Mutation trials on a minibinder against shikimate kinase

The target was shikimate kinase from Chloroflexota, possibly a single domain of it: MNTIESRPSAPVNIVLAGFMGTGKSTVGRLVARVLGWAFVDTDEVITERAGYSIVEIFAQDGEAAFRQLEAVVCQELAQQPKHVIATGGGALINLDTRRAFEASGLVIGLRCDLDQIIQRVGHDPGRPLFSAERDRLVRLLDERADLYNSLPHQIDTTHAAPEHITQEIVRLWQHTQSDT

The starting binder was: MRPRTRAERLAHRRRNLREGARTVPDPSHRRAFAAAASASDEELEHFAQGGLSELRDLDTELFSLFAKALR

The predicted pose of the binder on its target:
């Protein structure tokens, strides 16, 4: 028996966290399709809410304003049943956001080896920037590892097809529902 | 004064990126600015429209500098 004052009910949504190259959007859309759910990317909601792009938010209003809007959007989405929610790679640094997602959803960190991230980025328009910053990116990913290692569930995507990752997520979801 | 054309906007952004490649304090960020200044027109437009969002969460200081340069 847990010692907490309340025990959360079974999760009502699925939250996917992870950096680029982990397949978050591809897998998230597949999971939503299998479950007959909506797929939502938090950056798209942020852009719709603000009325202008995230680049413009940073340029005009700054990082703090973006992070405040991101937290509001994420905490609203945390309440939405039958959604697969893809979050930005930094969204769960905000502990209130993380707690909101964990209270209501199945939170899964998607992980990927650096070599695979670099390979996937090599087909992305951003590749020149990532090549110029490779050593810095490795250091920053290492610094972020404690956050991702602390998530309740983690799935390594490095050598798995998106369909296999989708099946693993759906099985995990079904398990959370069978304990009710 | 008429609105800038697409070509004029891209040229303005490239000038800002080249300036950053000389003046931004961090040498790693200067290399990234130089790389961005040399990108294709399509890549530069992609950056300006938010196609750098993954960088936002990994190197937020660089993303903030780019956002201002790409206005």
């Amino acid at each position: 028996m847990n010692t907490i004052e309340s025990r959360p009910s079974a999760p009502v949504n699925i939250v996917l966290a992870g950096f680029m190259g982990t397949g978050k959007s591809t897998v998230g859309r597949l999971v939503a399709r299998v479950l007959g759910w909506a797929f939502v990317d938090t950056d798209e909601v942020i852009t719709e809410r603000a009325g202008y792009s995230i680049v413009e938010i940073f340029a005009q209003d700054g990082e703090a304003a973006f992070r405040q809007l991101e937290a509001v959007v994420c905490q609203e989405l945390a309440q939405q049943p039958k959604h697969v929610i893809a979050t930005g790679g930094g969204a769960l640094i905000n502990l209130d956001t993380r707690r909101a997602f964990e209270a209501s959803g199945l939170v899964i960190g998607l992980r990927c080896d650096l070599d695979q991230i670099i390979q996937r980025v090599g087909h992305d328009p951003g590749r020149p920037l990532f090549s110029a910053e490779r050593d810095r990116l490795v250091r920053l990913l290492d610094e972020r590892a404690d956050l991702y290692n602390s998530l309740p569930h983690q799935i390594d995507t490095t050598h798995a097809a998106p369909e296999h990752i989708t099946q693993e997520i759906v099985r995990l979801w079904q398990h959370t529902q069978s304990d009710t | 004064m008429r609105p800038r054309t697409r070509a004029e906007r891209l040229a303005h952004r490239r000038r800002n990126l080249r300036e950053g490649a000389r003046t931004v304090p961090d040498p790693s960020h200067r290399r990234a600015f130089a790389a961005a200044a040399s990108a294709s027109d399509e890549e530069l437009e992609h950056f300006a429209q938010g196609g750098l969002s993954e960088l936002r969460d990994l190197d937020t200081e660089l993303f903030s500098l780019f956002a201002k340069a790409l206005r």

All structures were predicted, and every effect on binding was judged from those computed complexes rather than measured.

Trial 1 made E43Q and L58S in the starting binder, the first parent. Glu43 had formed a salt bridge with target Arg127, and Leu58 had rested among target Phe19, Leu137, Leu140 and Leu141. The change seemed to hurt predicted binding and was dropped. Gln43 hydrogen-bonded to the backbone of target Pro125, while Ser58 only grazed target Arg136 and Leu140. Serine was probably too small and polar for that hydrophobic patch, though the lost salt bridge may also have mattered.

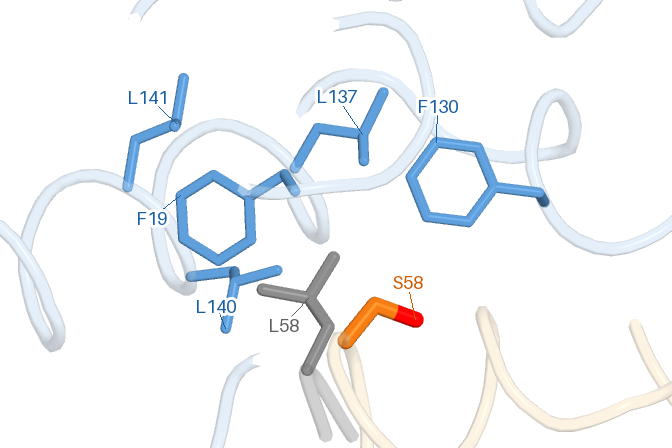
L58S beside target Phe19, Leu137, Leu140 and Leu141, with the old side chain gray, the new one orange and target residues blue. The close-ups each come from a single predicted structure, whose polar contacts are dashed; the text goes by what most predictions agree on, which may be fewer bonds.

Trial 2 paired H29R with L62K. His29 had hydrogen-bonded to target Arg136, and Leu62 had leaned on target Glu133. The mutations rendered the binder far less potent in the prediction and were discarded. The complex could not be modelled reliably, so repulsion between the added positive charges and target Arg136 remained a guess.

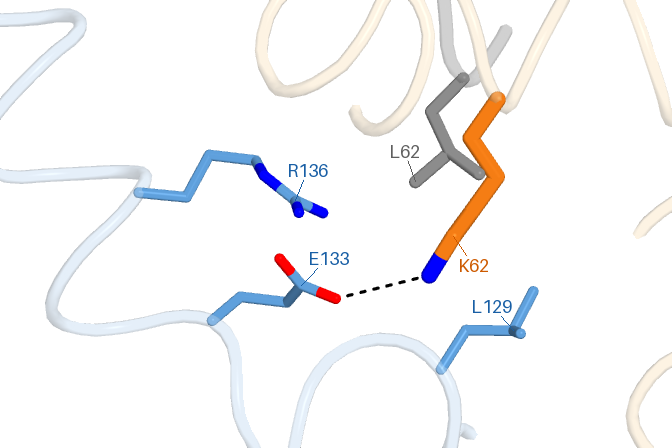
L62K with target Leu129, Glu133 and Arg136.

Trial 3 introduced F63Y and R71Y. Phe63, in the binder's fourth helix, had touched target Ile54, Val55 and Phe58, and the terminal Arg71 had touched target Ala59 and Gln60. For this variant the predicted strength of binding grew, and it became the parent. Tyr63 stayed against target Val55 and Phe58, while Tyr71 lay on target Val55, Glu56 and Ala59. Tyrosine plausibly suited this surface by covering nonpolar side chains while leaving a hydroxyl for water, but the two contributions could not be separated.

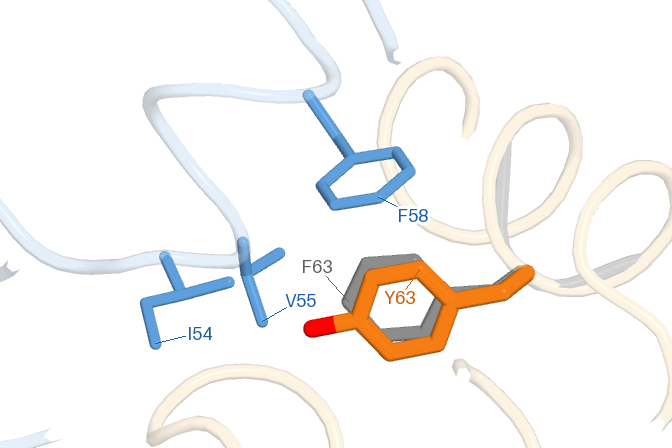
F63Y with target Ile54, Val55 and Phe58.

Trial 4 combined A39M and E54Y. Ala39, in a loop, had lacked a steady partner, and Glu54, in the third helix, had hydrogen-bonded to the backbone of target Gly21. Computed affinity was higher than the parent's, and both mutations were carried forward. The binder shifted, setting Met39 against target Pro128 and Phe130. Tyr54 met target Met20, Val121 and Arg127 and hydrogen-bonded to the backbone of target Pro128. Together they probably buried more nonpolar surface.

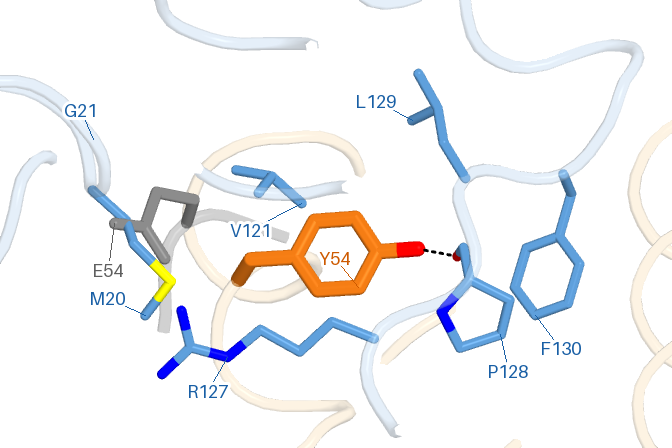
E54Y with target Met20, Gly21, Val121, Arg127 and Pro128.

Trial 5 made G51P and L58K, both in the third helix. Gly51 had brushed target Gly126 and Arg127, and Leu58 had contacted target Glu133, Arg136, Leu137 and Leu140. Were the binder to take on this pair, the expected result would be a large loss of binding, so the parent stayed. No trustworthy placement emerged. Proline may have disrupted the helix, and lysine would have brought a charge among the target's leucines.

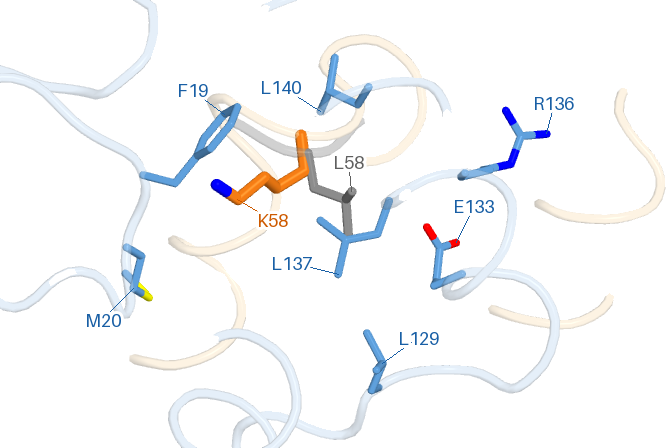
L58K, laid onto the parent's pose, with target Glu133, Arg136, Leu137 and Leu140.

Trial 6 put H46Y, Q49E and G51Q into the third helix. His46 had touched target Gly126, Gln49 had made no lasting contact, and Gly51 had skimmed target Gly126 and Arg127. When these were introduced, the modelled complex was tighter, and the variant became the parent. Gln51 hydrogen-bonded to the backbone of target Val121, His123 and Gly126, Tyr46 lay against target His123 and Pro125, and Glu49 stayed unengaged. An amide satisfying exposed backbone groups was a plausible reason, although no variant isolated it.

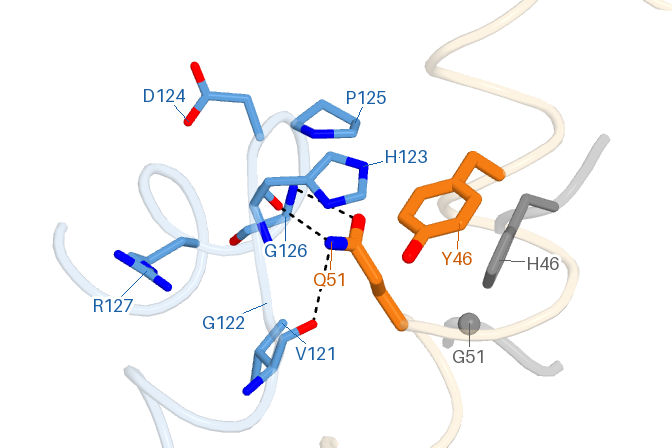
G51Q and H46Y along target Val121 through Arg127.

Trial 7 made Q51F, L58D and T60P. Gln51 had held those backbone hydrogen bonds, and Leu58 had touched target Phe19 and Leu141. Thr60 had contacted target Phe58 and Glu63 and hydrogen-bonded to target Arg67. The change seemed to hurt predicted binding badly and was dropped. Phe51 lay against the target around Val121 without the hydrogen bonds, Asp58 touched only target Leu140, and Pro60 kept only target Glu63. Lost polar bonds and a carboxylate in the hydrophobic patch could each have contributed.

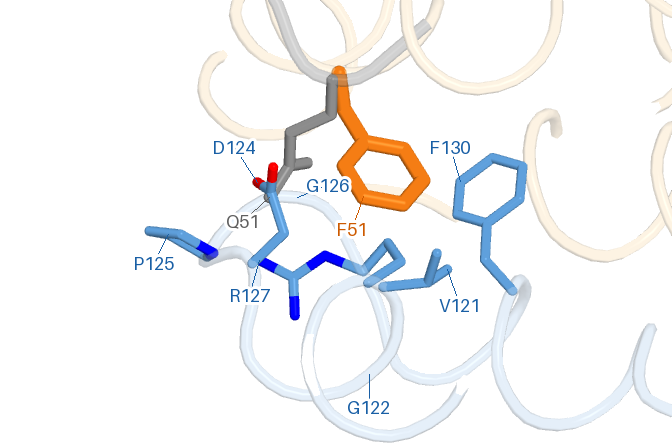
Q51F with target Val121, Asp124, Gly126 and Phe130.

Trial 8 paired T60I and L65A in the fourth helix. Thr60 had engaged target Phe58, Glu63 and Arg67, whereas Leu65 had no regular target partner. The pair rendered the binder less potent in the model and was not kept. Ile60 still touched target Phe58 and Glu63 but lacked a hydroxyl for Arg67, and Ala65 remained off the interface. That lost bond or poorer packing within the binder might have contributed, but the contacts did not settle it.

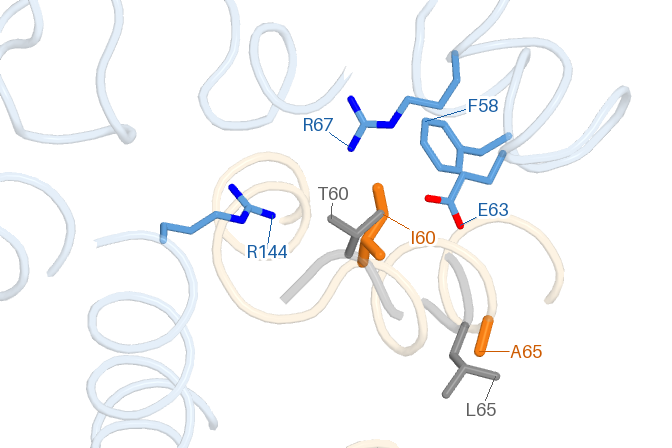
T60I and L65A with target Phe58, Glu63, Arg67 and Arg144.

Trial 9 repeated T60I and L65A and added G50T, at a third-helix glycine without steady target contact. For this variant the predicted strength of binding persisted, and the parent was retained. Ile60 behaved as before, Thr50 found no partner, and binder Asp57 lost its salt bridge to target Arg67. Replacing glycine may have steadied the helix, but the contacts did not explain the difference from trial 8.

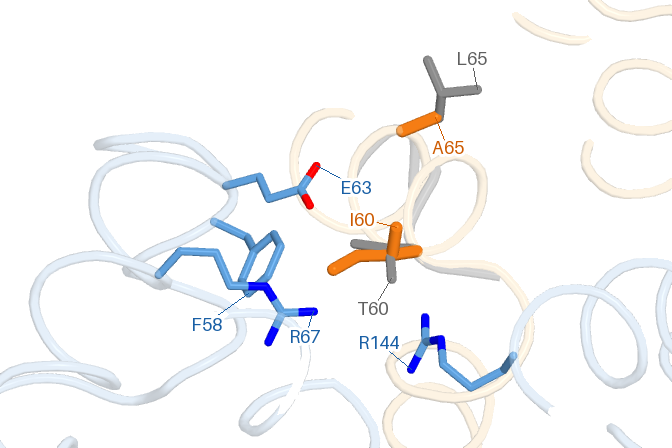
T60I and L65A beside target Phe58, Glu63, Arg67 and Arg144.

Trial 10 introduced Q51L, L52M and R56Y. Gln51 had bonded to the target backbone, and Leu52 had just reached target Val55. Arg56 had formed a salt bridge with target Asp43 while lying against target Phe58 and Phe66. Computed affinity was far lower than the parent's, and the variant was discarded. Leu51 touched target Val121 without hydrogen bonds, and Met52 met target Val55. Tyr56 kept the aromatic contacts but offered Asp43 only a neutral hydrogen bond. Packing apparently could not replace the lost polar interactions.

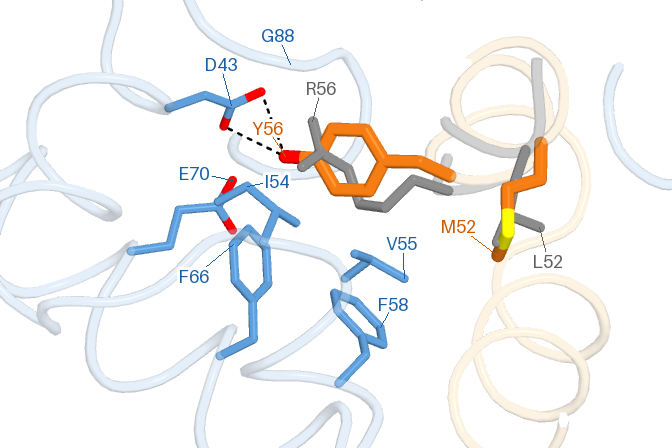
R56Y and L52M with target Asp43, Val55, Phe58 and Phe66.

Trial 11 made H29S, Y63R and Y71Q. His29 had bonded to target Arg136, and both tyrosines had rested on target Val55, with Tyr63 also bonding to its backbone and touching target Phe58. Were the binder to adopt these mutations, the predicted result would be a severe loss of binding, so none was kept. The binding mode was too uncertain to read. Stripping rings from two separate patches was a possible cause.

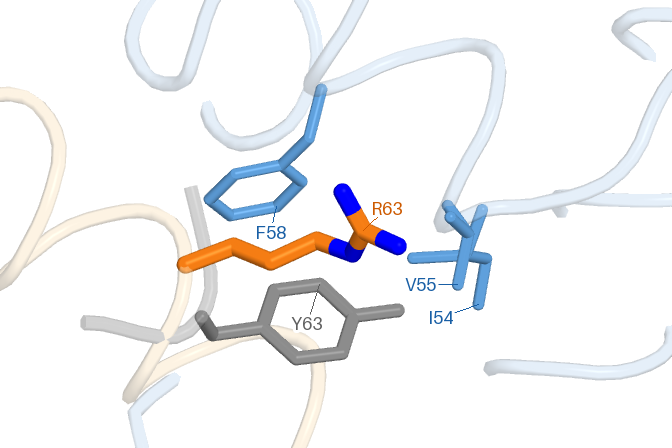
Y63R with target Ile54, Val55 and Phe58.

Trial 12 combined A32Y, Y54F and L58E. Ala32, in the second helix, had touched target Leu129 and Glu133. Tyr54 had nestled among target Met20, Gly21, Arg120, Val121 and Phe130, bonding to the Arg120 backbone, and Leu58 had met target Phe19 and Leu141. When these were introduced, the modelled complex was much weaker, and the parent stayed. Tyr32 reached target Phe130, Glu133 and Arg136, but binder Asp26 and His29 lost their hold on that arginine. Phe54 touched target Met20 and Arg127 without a hydrogen bond, and Glu58 lay against target Leu137. Crowding, the missing hydroxyl and a misplaced charge were all plausible causes.

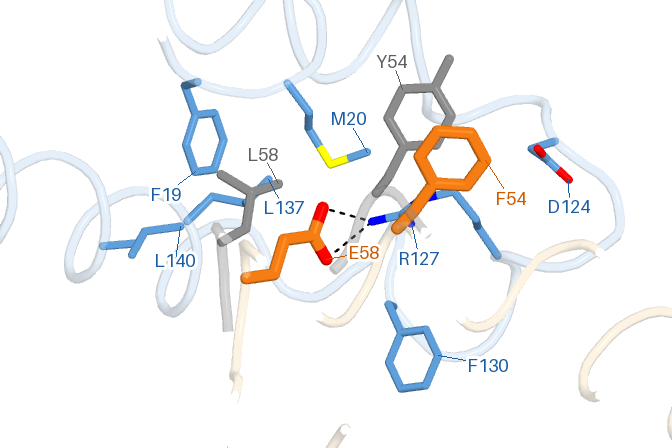
Y54F and L58E with target Phe19, Met20, Arg127, Phe130 and Leu137.

Trial 13 paired R14Y with T60I. Arg14, in the first helix, had made no steady target contact, and Thr60 had bonded to target Arg67. The change seemed to do nothing to predicted binding and was not carried forward. Tyr14 stayed off the interface, and Ile60 retained target Phe58 and Glu63, suggesting that the threonine's hydrogen bond was dispensable.

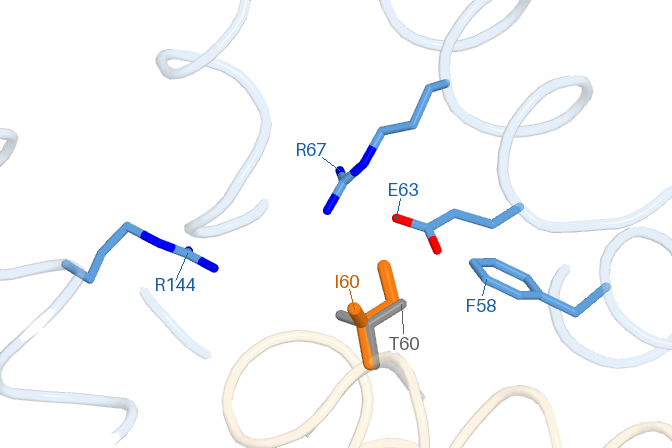
T60I with target Phe58, Glu63, Arg67 and Arg144.

Trial 14 paired V24L with T60I. Val24 sat in a loop with no consistent target partner, and Thr60 had the same contacts as before. The pair rendered the binder neither more nor less potent in the prediction, and the parent stayed. Leu24 gained no partner, and Ile60 again touched target Phe58 and Glu63. Binder Leu58 gained target Leu114 and Ile117, perhaps offsetting the lost salt bridge between binder Asp57 and target Arg67.

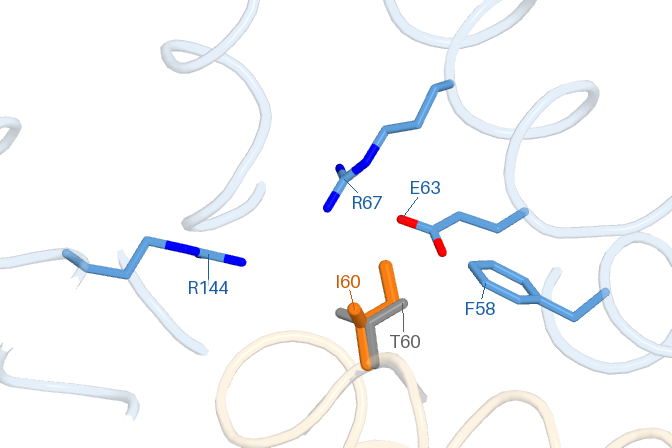
T60I beside target Phe58, Glu63, Arg67 and Arg144.

Trial 15 made S28A, Y46N and A67I. Ser28 had grazed target Glu133 and Arg136, Tyr46 had covered target His123 and Pro125, and Ala67 had touched target Phe58 and Ala59. For this variant the predicted strength of binding shrank, and it was dropped. Ala28 remained marginal and Ile67 added target Val55, but Asn46 made no steady contact, and binder Gln51 lost its bond to target Val121. Removing the ring may have loosened the grip on that stretch, though the other mutations could not be excluded.

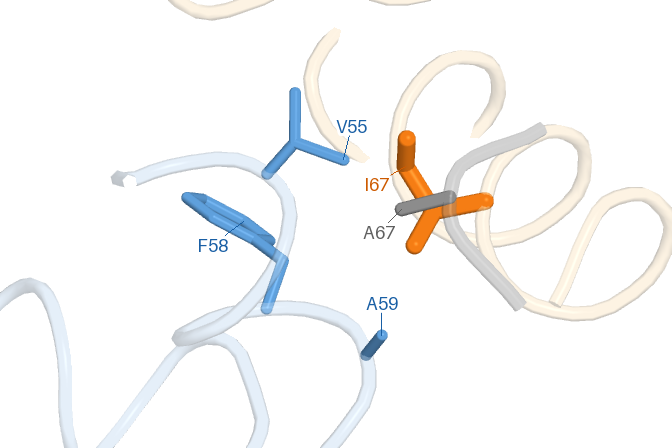
A67I with target Val55, Phe58 and Ala59.

The best design came from trial 6, carried A39M, H46Y, Q49E, G51Q, E54Y, F63Y and R71Y, and was predicted to bind far better than the start, with a confidently modelled interface: MRPRTRAERLAHRRRNLREGARTVPDPSHRRAFAAAASMSDEELEYFAEGQLSYLRDLDTELYSLFAKALY

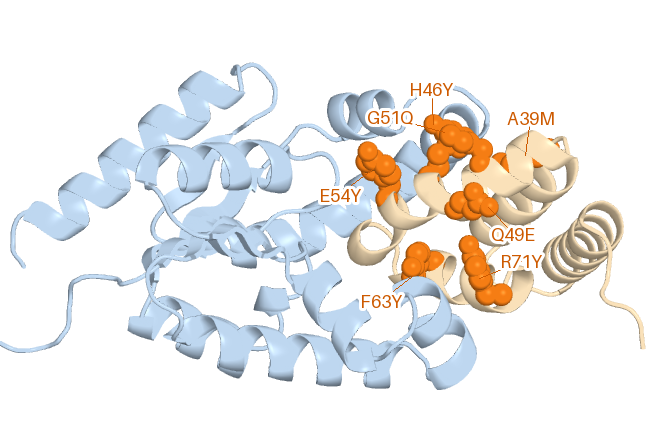
The whole final complex, with the target pale blue, the binder pale orange and side chains that differ from the start as orange spheres.

The predictions favored an interface carried mainly by the binder's third and fourth helices, although each preference was inferred from mutations made in groups. Along target Arg120 to Gly126, they favored side chains that both pack and hydrogen-bond to backbone, namely binder Gln51 and Tyr54, with binder Tyr46 and Met39 covering target Pro125. They also favored hydrophobic Leu58 against target Phe19 and Leu141, positive Arg56 opposite target Asp43, and aromatic Tyr63 and Tyr71 over target Val55. Binder Asp26, His29, Asp59 and Glu61 supplied acidic or neutral polar partners for target Arg136.

The predictions disfavored variants with a polar or charged residue at binder position 58, a large nonpolar residue or proline at 51, added positive charge or bulk near target Arg136, or the interface tyrosines removed. Isoleucine at binder position 60 was usually tolerated without benefit, and variants changing the noncontacting positions 14, 24, 50 and 65 brought no predicted gain over the parent.